Target, BolA-like protein 3 from Galerucinae: MLKLIQSLTRYRQILPIQRINCPQVNSSFSTAQEPVNEQKILEKLRGRFPSASSIHVEDTSGGCGAMFNVSIETSDFKGLSIPKQHKIVYDALKEEISKIHGIHLQTIVSD

Starting binder, a nanobody numbered sequentially along its chain: DVQLQASGGGSVQAGGSLRLSCVASQNISNFNYMGWYRQVPGSQRERVALIGSWLTLYAGSVEGRFTISRDNAKNSIYLQMNNLKPEDSAVYYCRAIDDDSYWGQGTQVTVSS

The site is a face of the target's β-sheet and a neighbouring helix. Binder N32, in CDR1, rests against target I82 and hydrogen-bonds to Q106 and the backbone of T107, while binder Y33 lies on Q106 and I108. In CDR2, L50 meets target I108, and W54 covers N69, V70, S71 and Q106. Framework R47 forms a salt bridge with target E73, and D99 of CDR3 touches target S81 and hydrogen-bonds to the backbone of I82.

All structures and binding changes here are computed by a model, not measured. Each variant makes one substitution in the baseline, the best design so far, which changes only where stated.

Problem: Can you determine whether predicted binding rises after W54F?

Solution: No, it falls. The smaller CDR2 ring keeps tryptophan's packing partners and adds target H104, and binder S53 and L55 gain contacts too. These changes do not explain the drop.

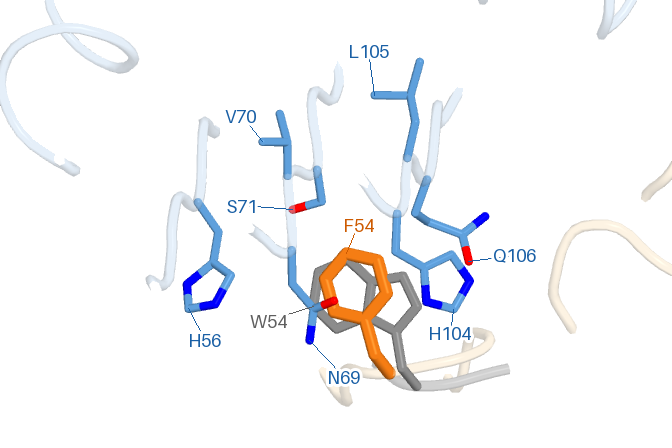
W54F near target N69, V70, S71, H104 and Q106, with the old side chain gray, the new one orange and target residues blue. Throughout, dashed lines are the polar contacts of just the one model drawn; the discussion ignores those that don't recur across predictions.

Problem: A colleague expects N32L to bind more poorly than the baseline. Does the model agree?

Solution: Yes, by a wide margin, and it finds no reliable pose. Leucine resembles asparagine in size but lacks its amide, so it probably fails for want of side-chain hydrogen bonds to target Q106 and T107.

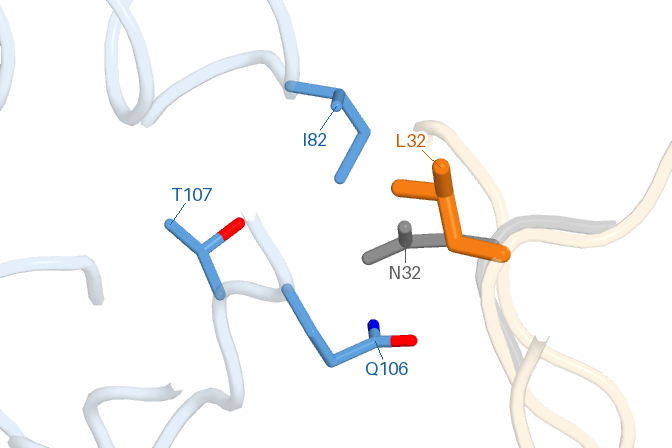
N32L beside target I82, Q106 and T107.

Problem: Is L55G predicted to be a stronger or weaker binder than the baseline?

Solution: Much weaker, with no dependable placement on the target. L55 only grazes target S71, Q106 and I108, but its bulk may support CDR2, which glycine would leave more flexible.

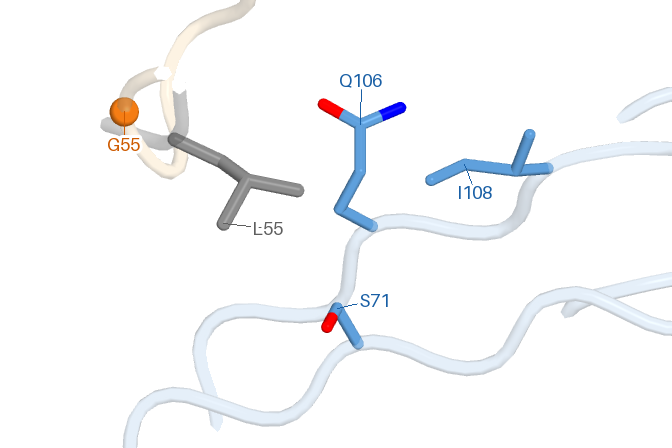
L55G with target S71, Q106 and I108.

Problem: Does computed binding rise after Y33H?

Solution: No, it falls. Histidine keeps target I108 but loses Q106, and binder N32 gives up its hydrogen bond to the T107 backbone. The larger tyrosine seems to span both residues and steady its CDR1 neighbour.

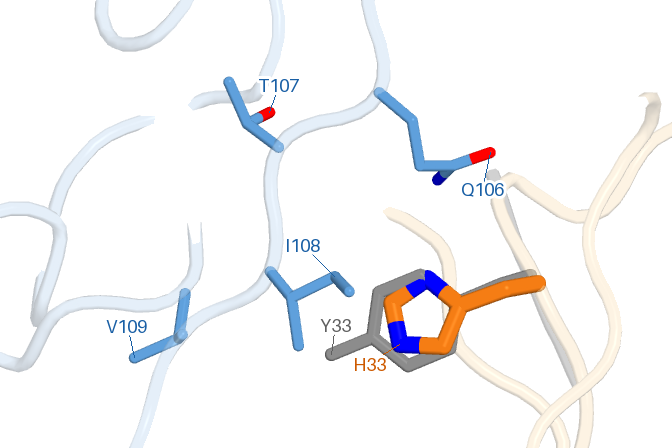
Y33H near target Q106, T107, I108 and V109.

Problem: Is my colleague right to expect poorer binding from W54Y?

Solution: Yes, far poorer in the prediction, which settles on no convincing pose. Phenylalanine could still cover the patch around target V70 and S71, so tyrosine's extra hydroxyl may be hard to accommodate there.

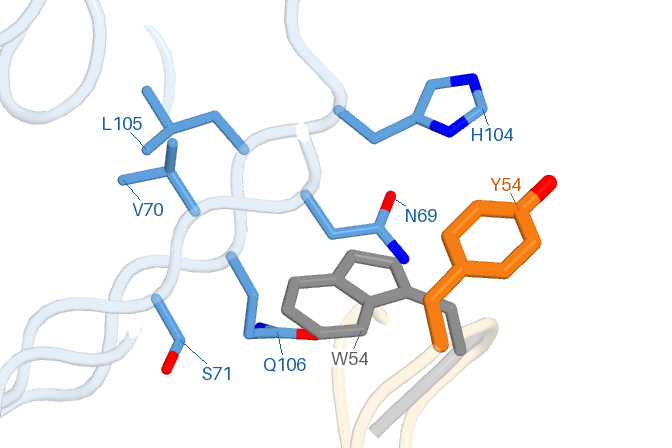
W54Y with target N69, V70, S71 and Q106.

Problem: Does N32Q give a stronger or weaker modelled binder?

Solution: Much weaker. Glutamine still touches target I82, but the hydrogen bonds to Q106 and T107 vanish, the binder shifts, and its D99 leaves target S81. One extra methylene apparently puts the amide out of register.

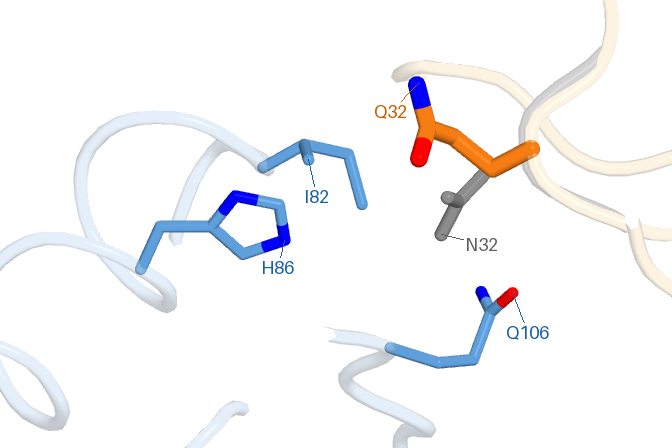
N32Q near target I82, H86 and Q106.

Problem: Can you tell whether predicted binding rises after G52Y?

Solution: It falls sharply, and the model cannot place the binder with confidence. G52, in CDR2, just brushes target Q106, and there is probably too little room for a large ring.

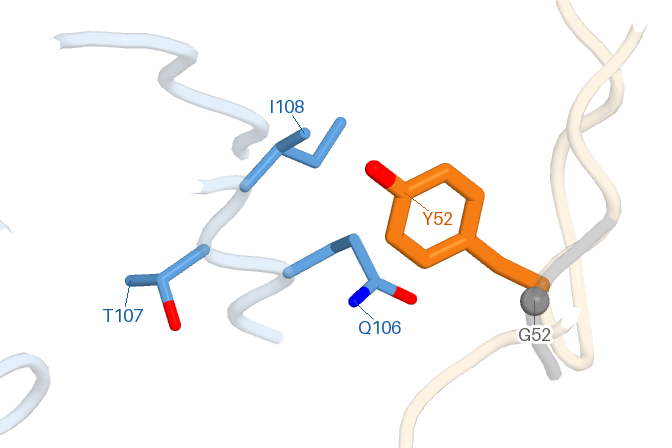
G52Y beside target Q106, T107 and I108.

Problem: My colleague thinks L57V binds more poorly than the baseline. What would you predict?

Solution: The model sides with your colleague. This CDR2 leucine lightly touches target H56 and I108, whereas valine holds no consistent contact and the pose moves. The shorter side chain likely lacks the reach.

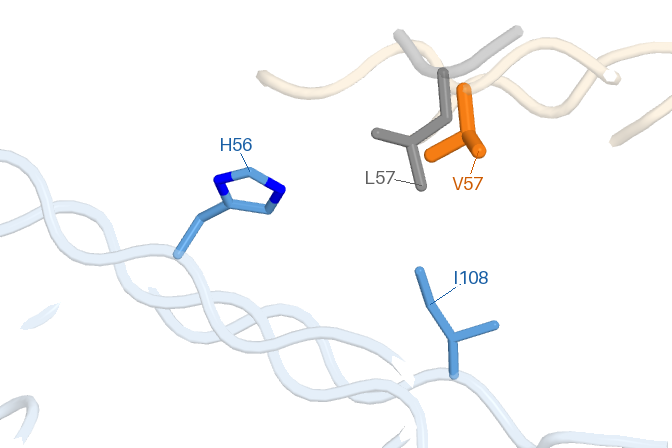
L57V with target H56 and I108.

Problem: Is L55A computed to bind more strongly or more weakly?

Solution: Far more weakly, with no trustworthy pose. Alanine is less flexible than glycine yet also fares badly, suggesting that leucine's bulk matters beside target S71, Q106 and I108.

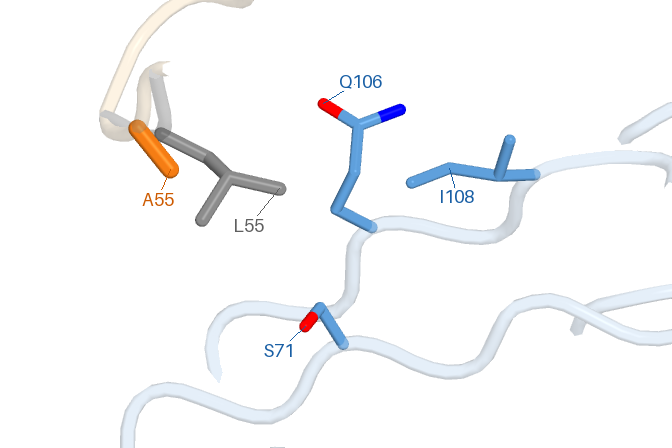
L55A near target S71, Q106 and I108.

Problem: Does modelled binding rise after N32T?

Solution: No, it drops steeply, and the pose becomes uncertain. Threonine is polar, but its short, branched side chain probably cannot reproduce the amide's bonds to target Q106 and T107.

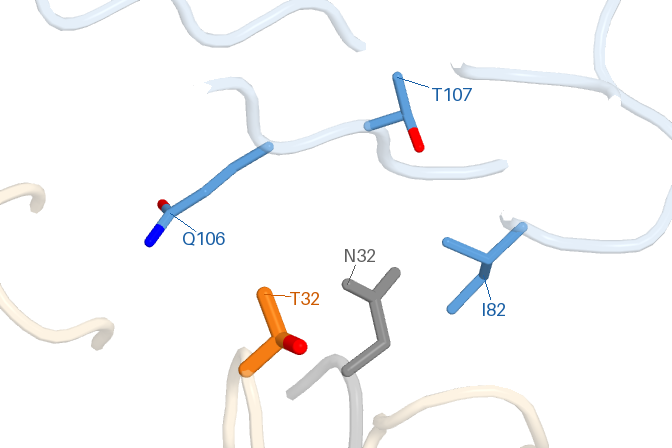
N32T with target I82, Q106 and T107.

Problem: Is it true, as a colleague expects, that G52L binds more poorly?

Solution: Yes, according to the prediction. Leucine presses against target Q106 and I108, and the binder moves. Its S53 gains hydrogen bonds to Q106 and its W54 reaches target E58, but N32 loses a hydrogen bond to Q106 and W54 stops packing there. Added bulk seems to displace useful contacts.

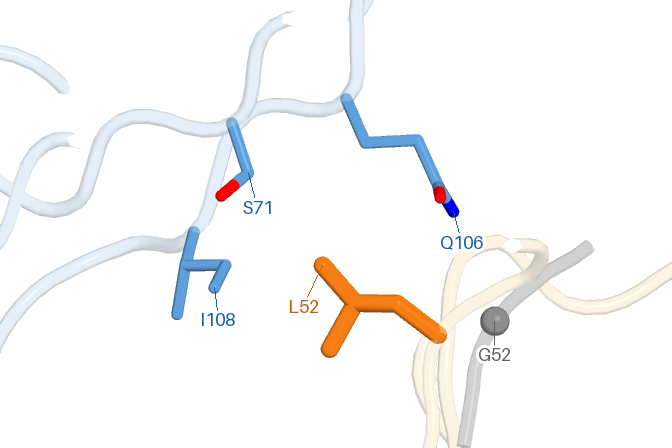
G52L beside target S71, Q106 and I108.

Problem: Is W54T a stronger or weaker predicted binder?

Solution: Much weaker, and no credible pose emerges. Threonine is presumably too small to replace a ring lying across target N69, V70, S71 and Q106.

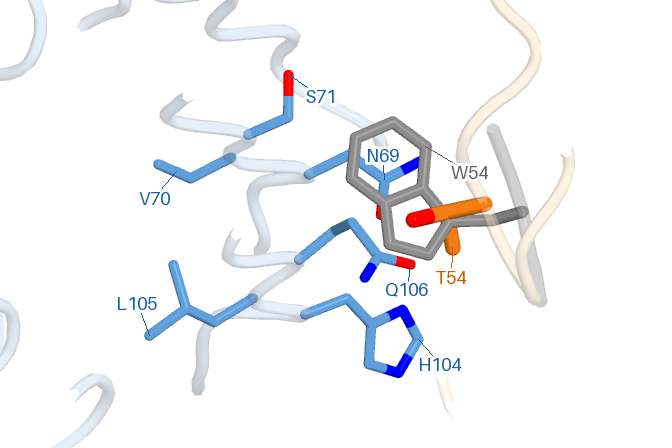
W54T near target N69, V70, S71 and Q106.

Problem: Can you determine whether computed binding rises after L55F?

Solution: It falls. Phenylalanine makes firmer contact with target Q106 and I108, but the pose shifts. Binder N32 loses hydrogen bonds to Q106 and T107, and D99 no longer touches target S81. The ring appears to gain local packing at the other loops' expense.

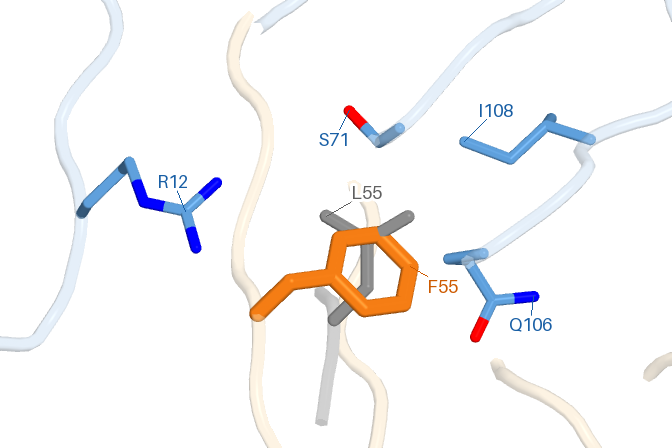
L55F with target S71, Q106 and I108.

Problem: My colleague suspects that L55D binds more poorly. Does the prediction bear that out?

Solution: Yes, emphatically, and it offers no reliable pose. Aspartate puts a charge where leucine skims target S71, Q106 and I108, and partly burying it there is likely costly.

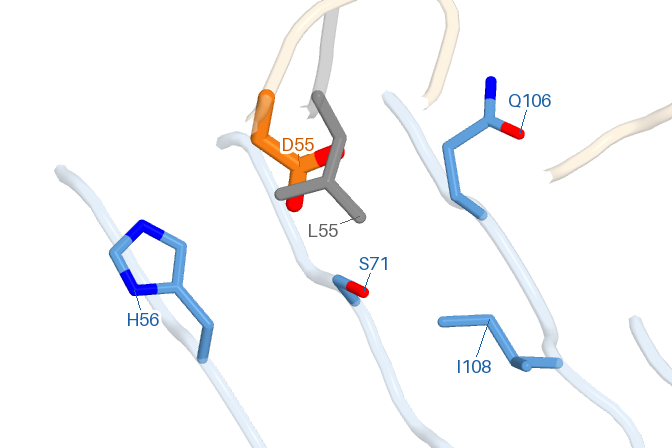
L55D near target H56, S71, Q106 and I108.

Problem: Is L57K modelled as a stronger or weaker binder?

Solution: Stronger, and it becomes the baseline. In place of leucine's faint contacts with target H56 and I108, lysine hydrogen-bonds to target S54 and forms a salt bridge with E73. Binder W54 also gains a hydrogen bond to the target's H104 backbone. A long, positive side chain seems well suited to these polar partners.

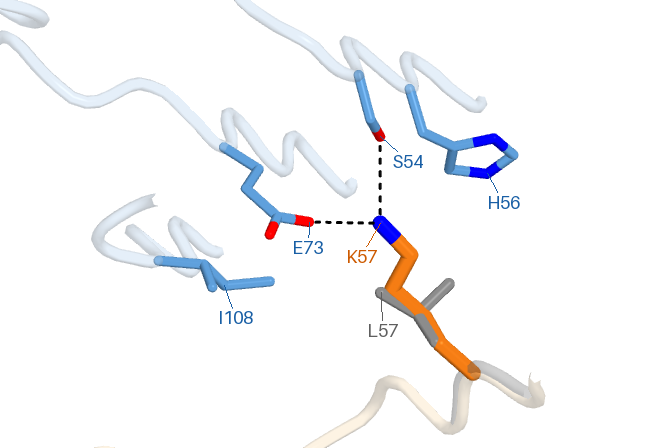
L57K with target S54, H56, E73 and I108.

Problem: With K57 in place, does predicted binding rise after W54F?

Solution: No, it stays about flat, so W54 remains. Phenylalanine loses target H56 and the hydrogen bond to H104 but keeps the other packing, while binder S53 and L55 gain contacts with Q106. The same substitution was harmful earlier, so its cost appears to depend on the surrounding residues.

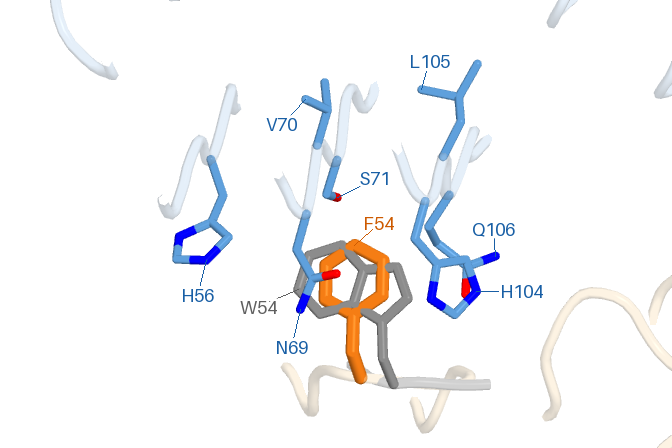
W54F beside target H56, N69, S71, H104 and Q106.

Problem: A colleague expects L55I to bind more poorly than the baseline. Would you agree?

Solution: No, it is predicted to bind more strongly, and the new baseline carries both L57K and L55I. Where leucine only grazed the target, isoleucine sits firmly on S71 and Q106. Binder S53 gains hydrogen bonds to Q106, and W54 gains one to the V70 backbone. Branching nearer the main chain may seat the loop better without adding volume.

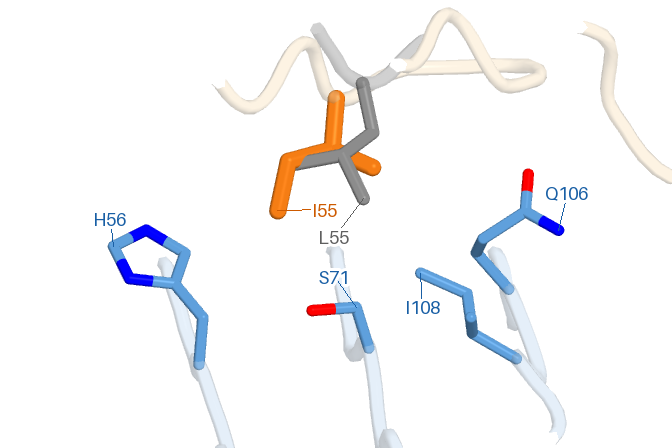
L55I near target H56, S71, Q106 and I108.

Problem: Is S53Y a stronger or weaker binder in the model?

Solution: Much weaker. This CDR2 serine hydrogen-bonds to target H104 and Q106. Tyrosine keeps only the backbone bond to Q106, packing against that residue and target R10, Y11 and R12. The pose shifts, and binder W54 loses H56 and its bonds to V70 and H104. The ring probably pushes the loop out of place.

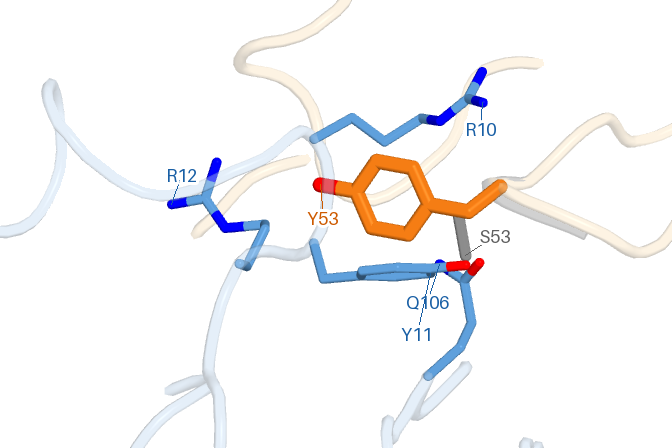
S53Y with target R10, Y11, R12 and Q106.

Problem: Does computed binding rise after K57R?

Solution: No, it falls. Arginine retains the hydrogen bond to target S54 and the salt bridge with E73. However, binder S53 loses a hydrogen bond to Q106, W54 loses its bond to V70, and I55 leaves S71. The larger charged group may nudge CDR2 out of alignment.

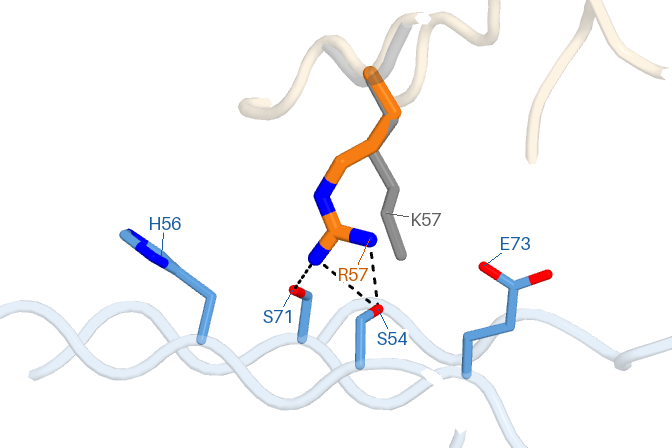
K57R beside target S54, H56, S71 and E73.

The best design carries L57K and L55I, and is predicted to bind far better than the start, with a confidently modelled interface: DVQLQASGGGSVQAGGSLRLSCVASQNISNFNYMGWYRQVPGSQRERVALIGSWITKYAGSVEGRFTISRDNAKNSIYLQMNNLKPEDSAVYYCRAIDDDSYWGQGTQVTVSS

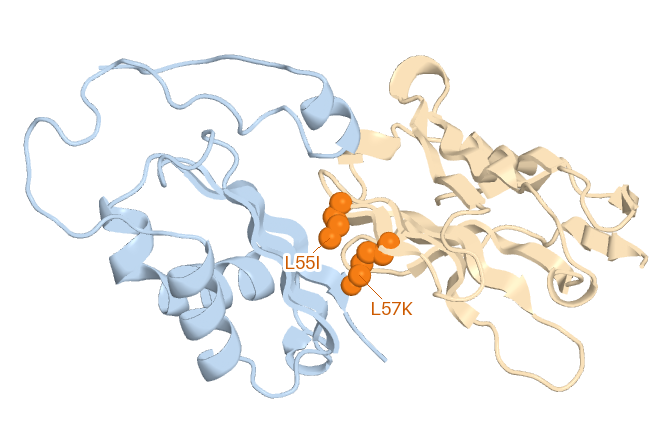
The final complex, with the target pale blue, the binder pale orange and the side chains that differ from the start as orange spheres.

The predictions favor a binder built around target Q106 and its strand. In CDR1, they favor asparagine at 32, hydrogen-bonding to Q106 and T107, and tyrosine at 33 over I108. In CDR2, they favor glycine at 52, a small polar serine at 53, and tryptophan across the sheet at 54, where phenylalanine is comparable only in the variant with K57. Position 55 does best with isoleucine's medium-sized hydrophobic side chain, and 57 with lysine reaching target S54 and E73. Binder R47, L50 and D99 also make contacts, though none is tested.

The predictions argue against leucine, glutamine or threonine at 32, histidine at 33, bulk at 52 or 53, and tyrosine or threonine at 54. They also disfavor tiny, acidic or aromatic residues at 55, and valine or arginine at 57. New contacts tend to pay off only when the surrounding hydrogen bonds survive.